# Reading a Nanobody Interface, One Mutant at a Time

The target is a DUF302 domain-containing protein from Rhodobacterales.

Target sequence: MRILMALVTGVFLAGTAMAGDNGIIRKESAQGVDETMDALQSALEGAGLTIFARVDHGAGAEGVGEDIGASQLLIFGNPKLGTQAMLDDRSAGLFLPMKVAVFEDETGKTMIAYEDPAAMLGQLGGVAEDAAYIQTMTGALGTFTDGAAQ

The binder is a nanobody, numbered here sequentially along the chain.

Starting binder sequence: EVQLVESGGGLVQPGGSLRLSCAASGFTSSIDVMAWFRQAPGKEREGVSGIVTGLGITYYADSVKGRFTISSDNAKNTVYLQMNSLRPEDTAVYYCARPEEGFVNLLLPEEYDYWGKGTLVTVSS

This is the structural model for those sequences.
């Protein structure tokens, strides 16, 4: 856990990329984009989360005559966590539901990207840096994206 | 009724091995997240290892990586903790735990709703 300092930090690392440069965590997947998305969606549904949307950016790009490779976004929610954040600061609704992008990069690798919950929500004045929902989202997103990346 | 029952604790010499079991019954959810925690005398309960069954994902505290292995037998609704190369500082009561919902931070005890009564592991010469 070399991870950064501040304090009481939560956990990591293993492929735990820290949000270094702009609050985005990135991981490589050993599977293709569709396979990674299917695994992630199935796991989140099995954990009781609602899948609100699965967006195919690659198909959207093709529709305007461009090729960006395979690129998809999963939008999903847990009202138990999201409601707590919005009770602390209503602006949290701008950043929820949670979302994970899975895409093929320029070298042909499948990548997973998502916002670090501490970076995403911690900028809000009503949200404590060590809020329980930040710890839950951080750990759970890490776990589920690690599972999908296998 | 939901139950978690640990077994396999005991007294073992440093460098020895033990295998803990946690049998679960009464749960109806389709996703099983299970974890092992431990509490040494005078210390807070700390996460040891967790598993998300169905994803094949396992997590370990840094202090046990390479020595402990978590696994599951879904047909028996049982999770195991194989503990090798045991050290005196591994002495603790070991608990298995399960959350109500599966979207959790695996090694934080506050995330867990159901707990076994624990099994004592003593590592002493």
């Amino acid at each position: 856990m070399r991870i950064l300092m501040a304090l009481v930090t939560g956990v990591f690392l293993a492929g735990t990329a820290m949000a270094g440069d702009n609050g985005i965590i990135r991981k490589e997947s050993a599977q293709g984009v569709d396979e990674t998305m299917d695994a992630l969606q199935s796991a989140l549904e099995g954990a009781g989360l609602t899948i609100f949307a699965r967006v195919d950016h690659g198909a959207g790009a093709e529709g305007v005559g461009e090729d960006i490779g395979a690129s998809q976004l999963l939008i999903f929610g847990n009202p138990k966590l999201g409601t707590q954040a919005m009770l602390d600061d209503r602006s949290a609704g701008l950043f929820l539901p949670m979302k994970v992008a899975v895409f093929e990069d320029e070298t042909g690798k499948t990548m997973i990207a998502y916002e670090d919950p501490a970076a995403m929500l911690g900028q809000l004045g009503g949200v404590a840096e060590d809020a329980a929902y930040i710890q839950t989202m951080t750990g759970a997103l890490g776990t589920f994206t690690d599972g999908a990346a296998q | 009724e939901v139950q978690l029952v640990e077994s396999g604790g005991g007294l073992v010499q440093p460098g020895g091995s033990l295998r803990l079991s946690c049998a679960a019954s009464g749960f109806t959810s389709s996703i099983d997240v299970m974890a092992w925690f431990r509490q040494a005398p005078g210390k807070e309960r700390e996460g040891v290892s967790g598993i998300v069954t169905g994803l094949g994902i396992t997590y370990y505290a840094d202090s046990v990586k390479g020595r402990f292995t978590i696994s599951s037998d879904n047909a028996k609704n049982t999770v195991y903790l194989q503990m090798n190369s045991l050290r005196p500082e591994d002495t603790a009561v070991y608990y298995c735990a399960r959350p109500e919902e599966g979207f959790v931070n695996l090694l934080l005890p506050e995330e867990y709703d159901y707990w076994g009564k624990g099994t004592l592991v003593t590592v002493s010469s």

Every structure and every outcome in this talk is a structure prediction model's opinion of the interface; nothing here was measured at the bench.

## 1. F103W

We begin in CDR3 of the binder. F103 sits among the target's L44, L49, F76, L81, M98, A140, L141 and F144, a thoroughly greasy neighborhood. The edit swaps one aromatic ring for a larger one.

Predicted affinity is lower, so the starting design remains the best design so far. The model does not settle on a reliable placement for W103, so there are no new contacts to read. The extra bulk of tryptophan may be hard to fit here.

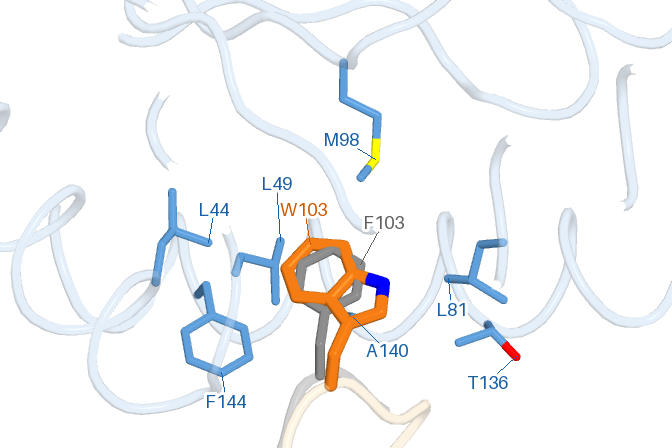
Close-up of F103W, old side chain in gray and new one in orange, with target residues including L44, L81, M98 and F144 in blue. Only one of the repeated predictions is pictured each time, with dashes for its possible hydrogen bonds; the discussion ignores those that don't recur across predictions.

## 2. I31H

Now CDR1. The binder's I31 rests against G46 and A47 of the target, at the end of a helix. The edit replaces a greasy side chain with a polar ring.

This one is predicted to improve binding, and I31H is carried forward. Yet H31 makes only light contact with G46 and A47, less than isoleucine did. The contacts do not explain the gain.

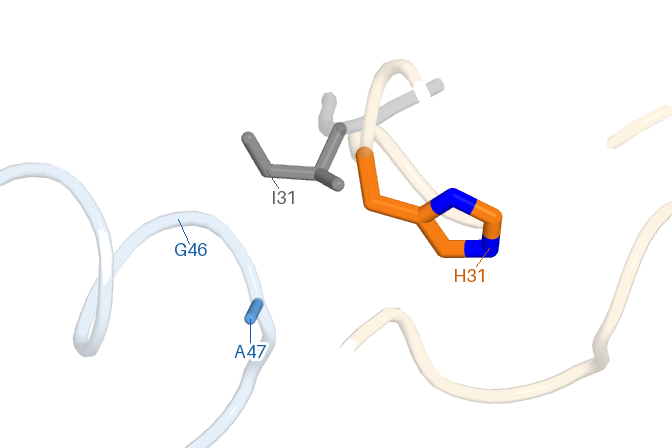
Close-up of I31H, with target residues G46 and A47.

## 3. S30H, E101D and F103R

Three edits arrive together in the binder. S30 lightly meets the target's G46, E101 hydrogen-bonds to N78, and F103 fills its greasy site. The mutant has histidine at 30, a shorter acid at 101 and a positive charge at 103.

Together they are computed to be strongly unfavorable, and the best design so far stands. None of the three new side chains gets a dependable placement. A likely contributor is R103, whose charge suits a greasy site poorly, though the trial cannot separate the edits.

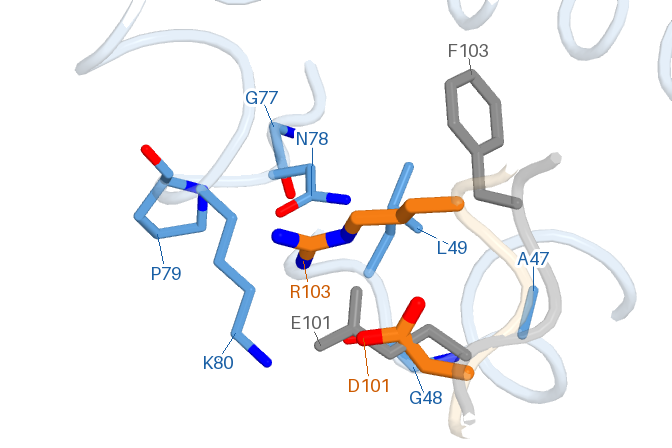
Close-up of F103R and E101D, laid onto the earlier design's pose, with target residues including L49, N78 and K80.

## 4. H31T, G102L and N105D

The binder's H31 lightly touches G46 and A47. G102 shares a backbone-to-backbone hydrogen bond with the target's A47, and N105 uses its side chain to hydrogen-bond to the backbone of Q135 while resting on G139.

Predicted affinity is much lower, and the mutant is set aside. The model is unsure where any of the new side chains go. Leucine at 102 adds bulk where glycine had no side chain, which may crowd the nearby target backbone, but the blame cannot be assigned to one edit.

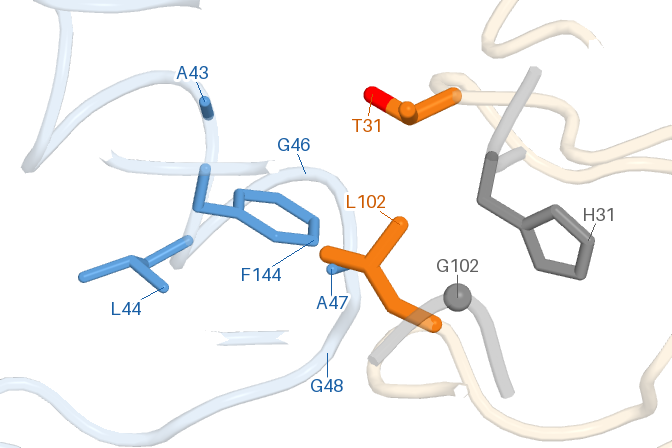
Close-up of G102L and H31T, laid onto the earlier design's pose, with target residues including A43, G46, A47 and F144.

## 5. L55F, G102D and F103H

L55, in CDR2 of the binder, lies against the target's A43, F144 and G147. G102 keeps its backbone bond to A47, and F103 is in its usual greasy surroundings. The mutant changes all three.

The combination is predicted to impair binding badly, so nothing is carried forward. Again there is no trustworthy placement to inspect. Histidine is more polar than phenylalanine, which may cost it at 103, but its two companions could matter as much.

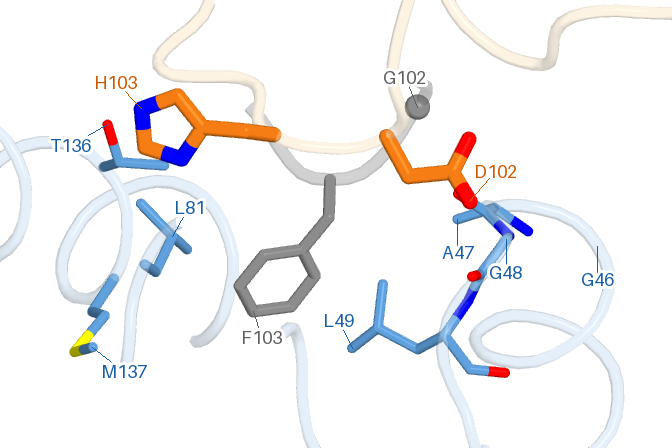
Close-up of F103H and G102D, laid onto the earlier design's pose, with target residues including A47, L49, L81 and M137.

## 6. F103I

Here is position 103 by itself again. The binder's F103 touches L44, L49, L81, M98, A140, L141 and F144. Isoleucine is just as greasy, but smaller and without a ring. Does greasiness suffice?

The edit is computed to be highly unfavorable, and F103 stays. The model offers no firm position for I103. Since the change keeps the hydrophobic character, the likely loss is the size and flat aromatic face of phenylalanine.

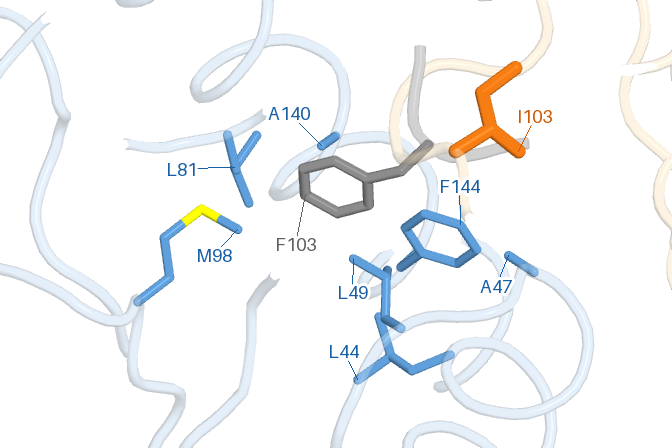
Close-up of F103I, with target residues including L44, L81, M98 and F144.

## 7. S30D, Y59F and F103W

In the binder, S30 lightly meets the target's G46, Y59 rests on T143 and hydrogen-bonds to D146, and F103 holds the greasy site. Tryptophan returns at 103, now with two companions.

Predicted affinity is lower, and the best design so far is unchanged. This time the contacts can be read. W103 reaches everything F103 did, plus F76. F59 keeps T143 but lacks the hydroxyl, and the bond to D146 is gone. D30 only grazes G48. The pose shifts: H31 gains A47, while L55 loses A43 and G147 and I57 loses D146. Those CDR2 losses may outweigh the fuller contact at 103.

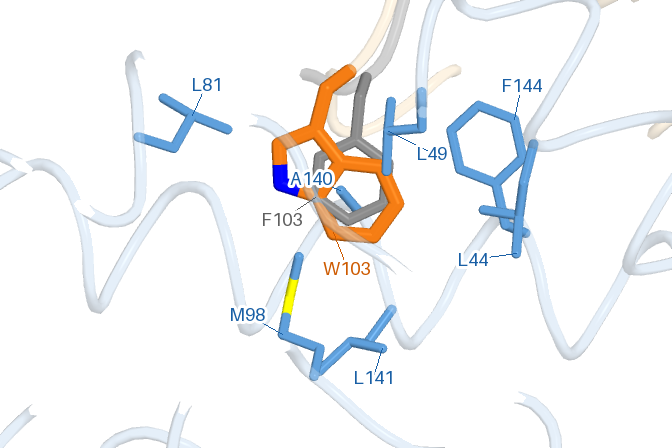
Close-up of F103W, with target residues including L44, L49, M98 and F144.

## 8. G56N, N105F and E111Y

The binder's G56 just reaches Q150 of the target. N105 bonds to the backbone of Q135 and rests on G139, while E111 hydrogen-bonds to T136 and lies against it.

The trio is predicted to impair binding severely and is dropped. No reliable arrangement emerges for the new residues. Phenylalanine at 105 cannot make asparagine's side-chain hydrogen bond, a plausible part of the loss, though not one this trial isolates.

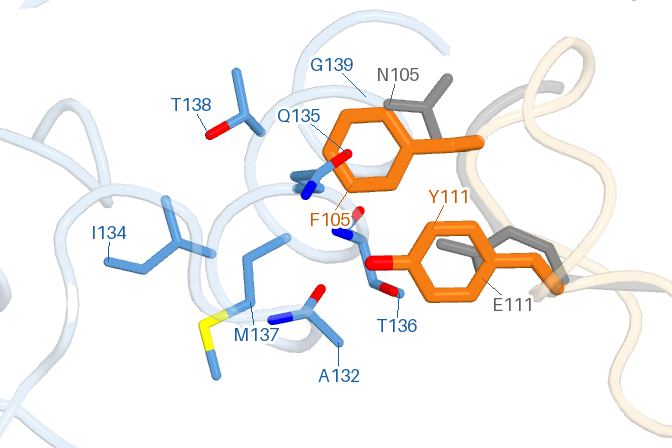
Close-up of N105F and E111Y, laid onto the earlier design's pose, with target residues including Q135, T136 and G139.

## 9. I57L

I57, in CDR2 of the binder, sits against the target's D146 and G147. The edit moves a branch point along the side chain and changes little else.

Even so, it is computed to be very unfavorable, and I57 remains. L57 has no confident placement. Size and greasiness are nearly the same, so the contacts do not account for so large a drop.

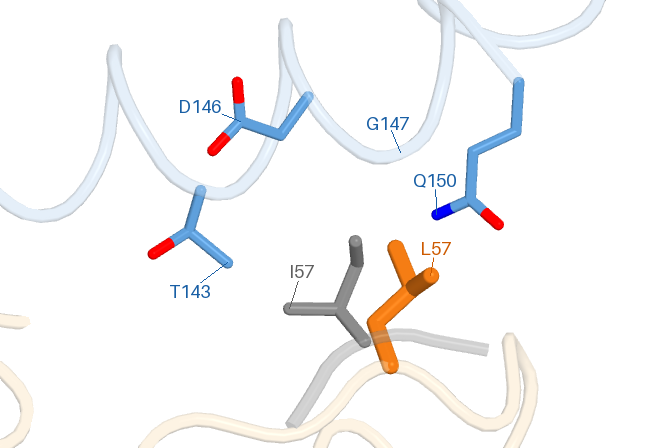
Close-up of I57L, laid onto the earlier design's pose, with target residues T143, D146, G147 and Q150.

## 10. E101H

The binder's E101, in CDR3, hydrogen-bonds to N78 of the target. Histidine is also polar, but it is a ring without the acid's negative charge.

Predicted affinity falls a long way, and E101 is kept. The model cannot place H101 firmly. Losing the acid group is the likely reason.

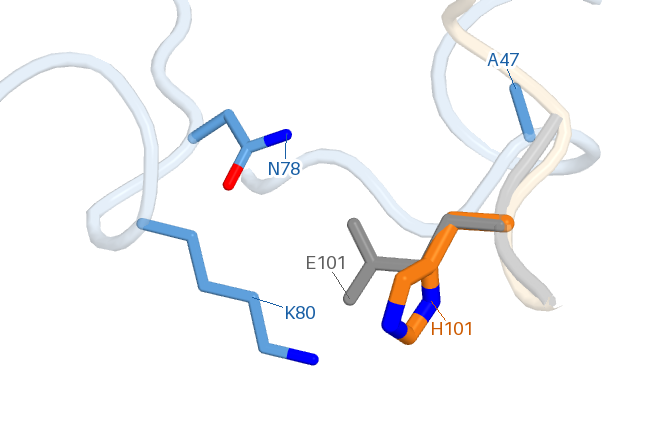
Close-up of E101H, laid onto the earlier design's pose, with target residues A47, N78 and K80.

## 11. Y59N, F103W and L108Q

Y59 of the binder touches T143 and bonds to D146, F103 occupies the greasy site, and L108 leans on the target's Q135. All three change at once.

This mutant is predicted to bind much more weakly, so the best design so far holds. None of the new side chains is placed with confidence. Asparagine at 59 is smaller and has no ring, which may leave T143 poorly covered; the other two edits may share the cost.

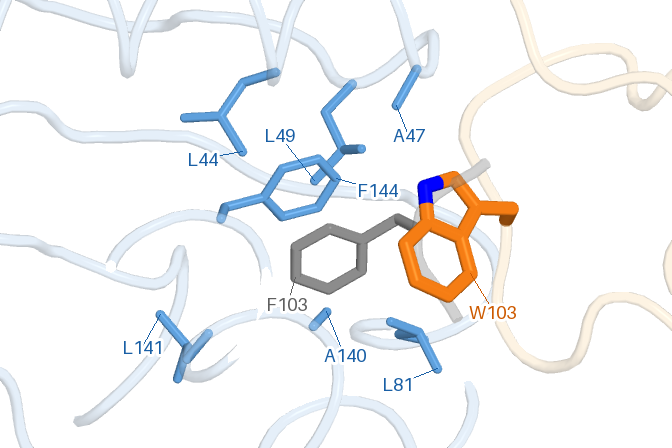
Close-up of F103W, with target residues including L44, L81, L141 and F144.

## 12. I57N

Back to position 57, where the binder's I57 lies against D146 and G147. The edit brings in a compact polar amide.

It is predicted to improve binding, and I57N joins the best design so far. The N57 side chain hydrogen-bonds to the backbone of the target's T143 and still rests on G147, although L108 loses its contact with Q135. The added hydrogen bond probably helps.

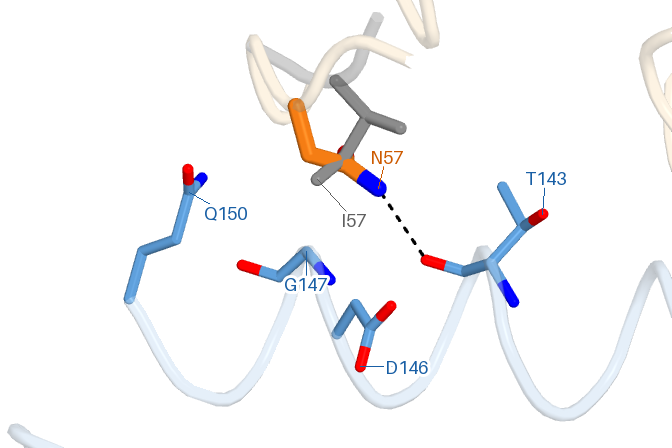
Close-up of I57N, with target residues T143, D146, G147 and Q150.

## 13. Y59Q

The binder's Y59 rests on T143 and D146 and hydrogen-bonds to D146. Glutamine is polar too, but has no ring.

The edit is computed to be unfavorable, and Y59 stays. Q59 only grazes T143, and its link to D146 disappears. Elsewhere L106 gains T143, while F103 loses F76. Glutamine probably cannot replace the broad contact of the aromatic ring.

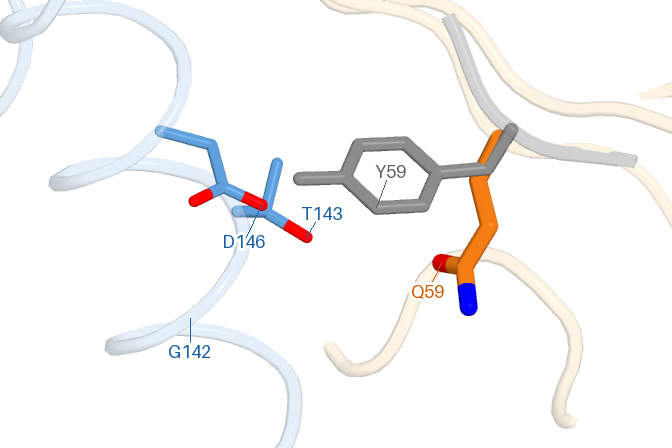
Close-up of Y59Q, with target residues G142, T143 and D146.

## 14. V52I, L55K and F103W

In CDR2 of the binder, V52 just touches T143, while L55 rests on A43 and G147 and hydrogen-bonds to Q150 through its backbone. F103 fills the greasy site. Tryptophan appears there once more, in new company.

Predicted affinity is higher, and all three edits are carried forward. The pose shifts. I52 meets A43 and G46, K55 forms a salt bridge with the target's E45, and W103 covers the same eight residues as F103. H31 and V33 gain A47, and D32 gains a backbone bond with G46. In exchange, N57 loses T143 and G147, and Y59 loses its bond to D146. The opposite charges of K55 and E45 are a sensible source of gain, but no single edit can claim it.

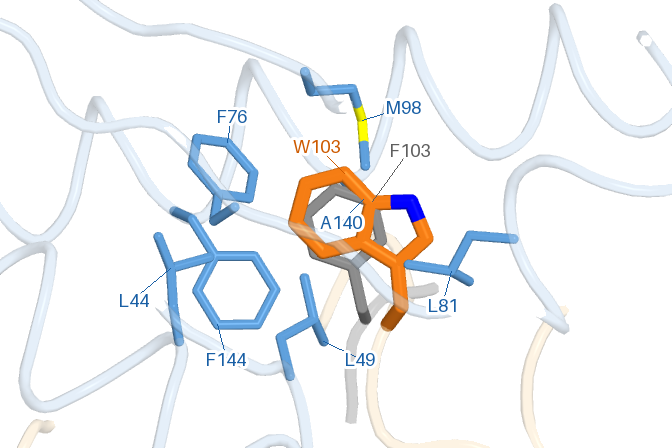
Close-up of F103W, with target residues including L44, F76, M98 and F144.

## 15. N57D, T58A and G102P

In the shifted pose, the binder's N57 hydrogen-bonds to S42 and to the backbone of A39, and rests on A43. T58 skims Q150, and G102 lightly meets A47 and F144.

Together the edits are predicted to impair binding severely, and they are left behind. The new residues have no settled position. Proline is much more rigid than glycine, so it may disturb the CDR3 loop, but the other edits remain possible culprits.

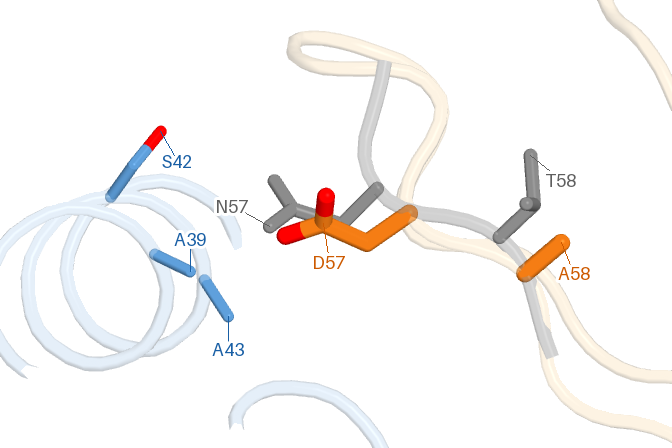
Close-up of N57D and T58A, with target residues A39, S42 and A43.

## 16. S30D, G54K and L108G

The binder's S30 only grazes G48 of the target; G54 and L108 have no steady target contact. The edits bring in an acid, a base and a glycine.

The set is computed to be favorable, and all three edits are kept. D30 still only grazes G48, and K54 and G108 touch nothing consistently. The contacts offer no explanation.

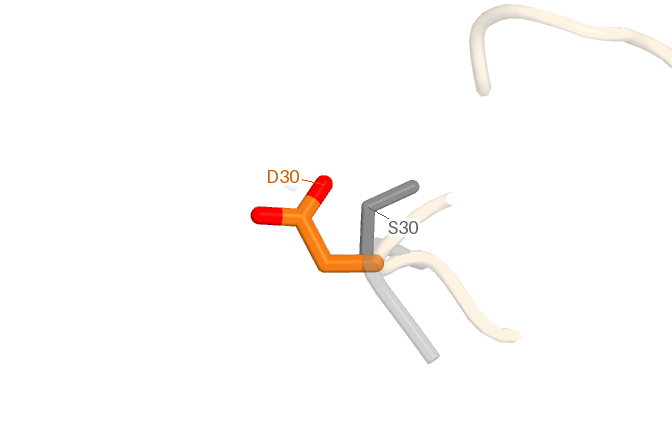
Close-up of S30D, where no target residue is close enough to be drawn.

## 17. L107R

L107, in the binder's CDR3, makes slight contact with T143. The edit turns a greasy side chain into a long, positively charged one.

Predicted affinity is much lower, and L107 is retained. R107 has no dependable placement. So slight a contact cannot explain so large a loss.

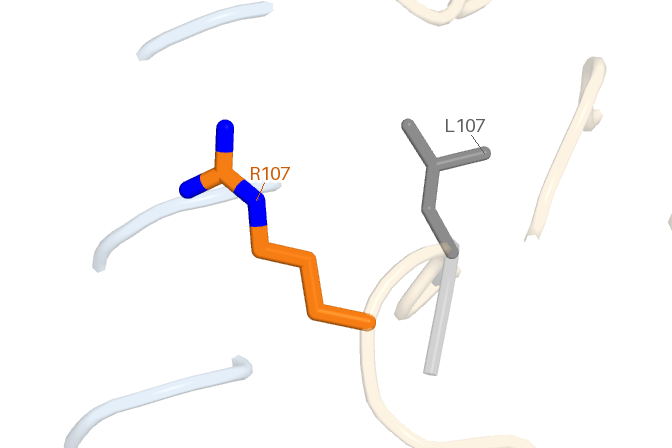
Close-up of L107R, laid onto the earlier design's pose, with no target residue close enough to be drawn.

## The design we end with

The best design overall is the one from trial 16. It carries S30D, I31H, V52I, G54K, L55K, I57N, F103W and L108G, and its predicted affinity is far higher than the start's.

Final binder sequence: EVQLVESGGGLVQPGGSLRLSCAASGFTSDHDVMAWFRQAPGKEREGVSGIITKKGNTYYADSVKGRFTISSDNAKNTVYLQMNSLRPEDTAVYYCARPEEGWVNLLGPEEYDYWGKGTLVTVSS

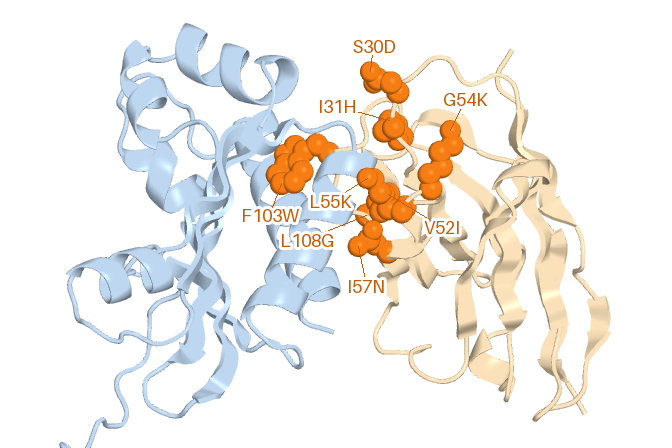
The whole final complex, target in pale blue and binder in pale orange, with side chains that differ from the start shown as orange spheres.

## What this target wants from a binder

The predictions favor a large aromatic at binder position 103, set among the target's L44, L49, F76, L81, M98, A140, L141 and F144. Isoleucine alone does badly there, and histidine and arginine fail in company. Tryptophan depends on context: it loses alone in the starting design, but belongs to the winning trio with V52I and L55K.

Around the target's helix end, they favor a lysine at 55 facing E45 and an isoleucine at 52 against A43 and G46, though these came together. Histidine at 31 is favored over isoleucine on its own evidence.

At 57, asparagine is favored: its side chain finds hydrogen bonds in both poses. Leucine alone is much worse than isoleucine there, and aspartate fails among other edits. Tyrosine at 59 is worth keeping for its contact with T143, since glutamine alone is worse.

In CDR3, keep glutamate at 101, which forms a salt bridge with the target's K80 in the final model; histidine alone does badly. Keep glycine at 102 and asparagine at 105 too, with more caution, because their replacements were only tried in groups. Avoid arginine at 107. The gains from positions 30, 54 and 108 came as a set and remain unexplained, so they are poor ground for a general rule.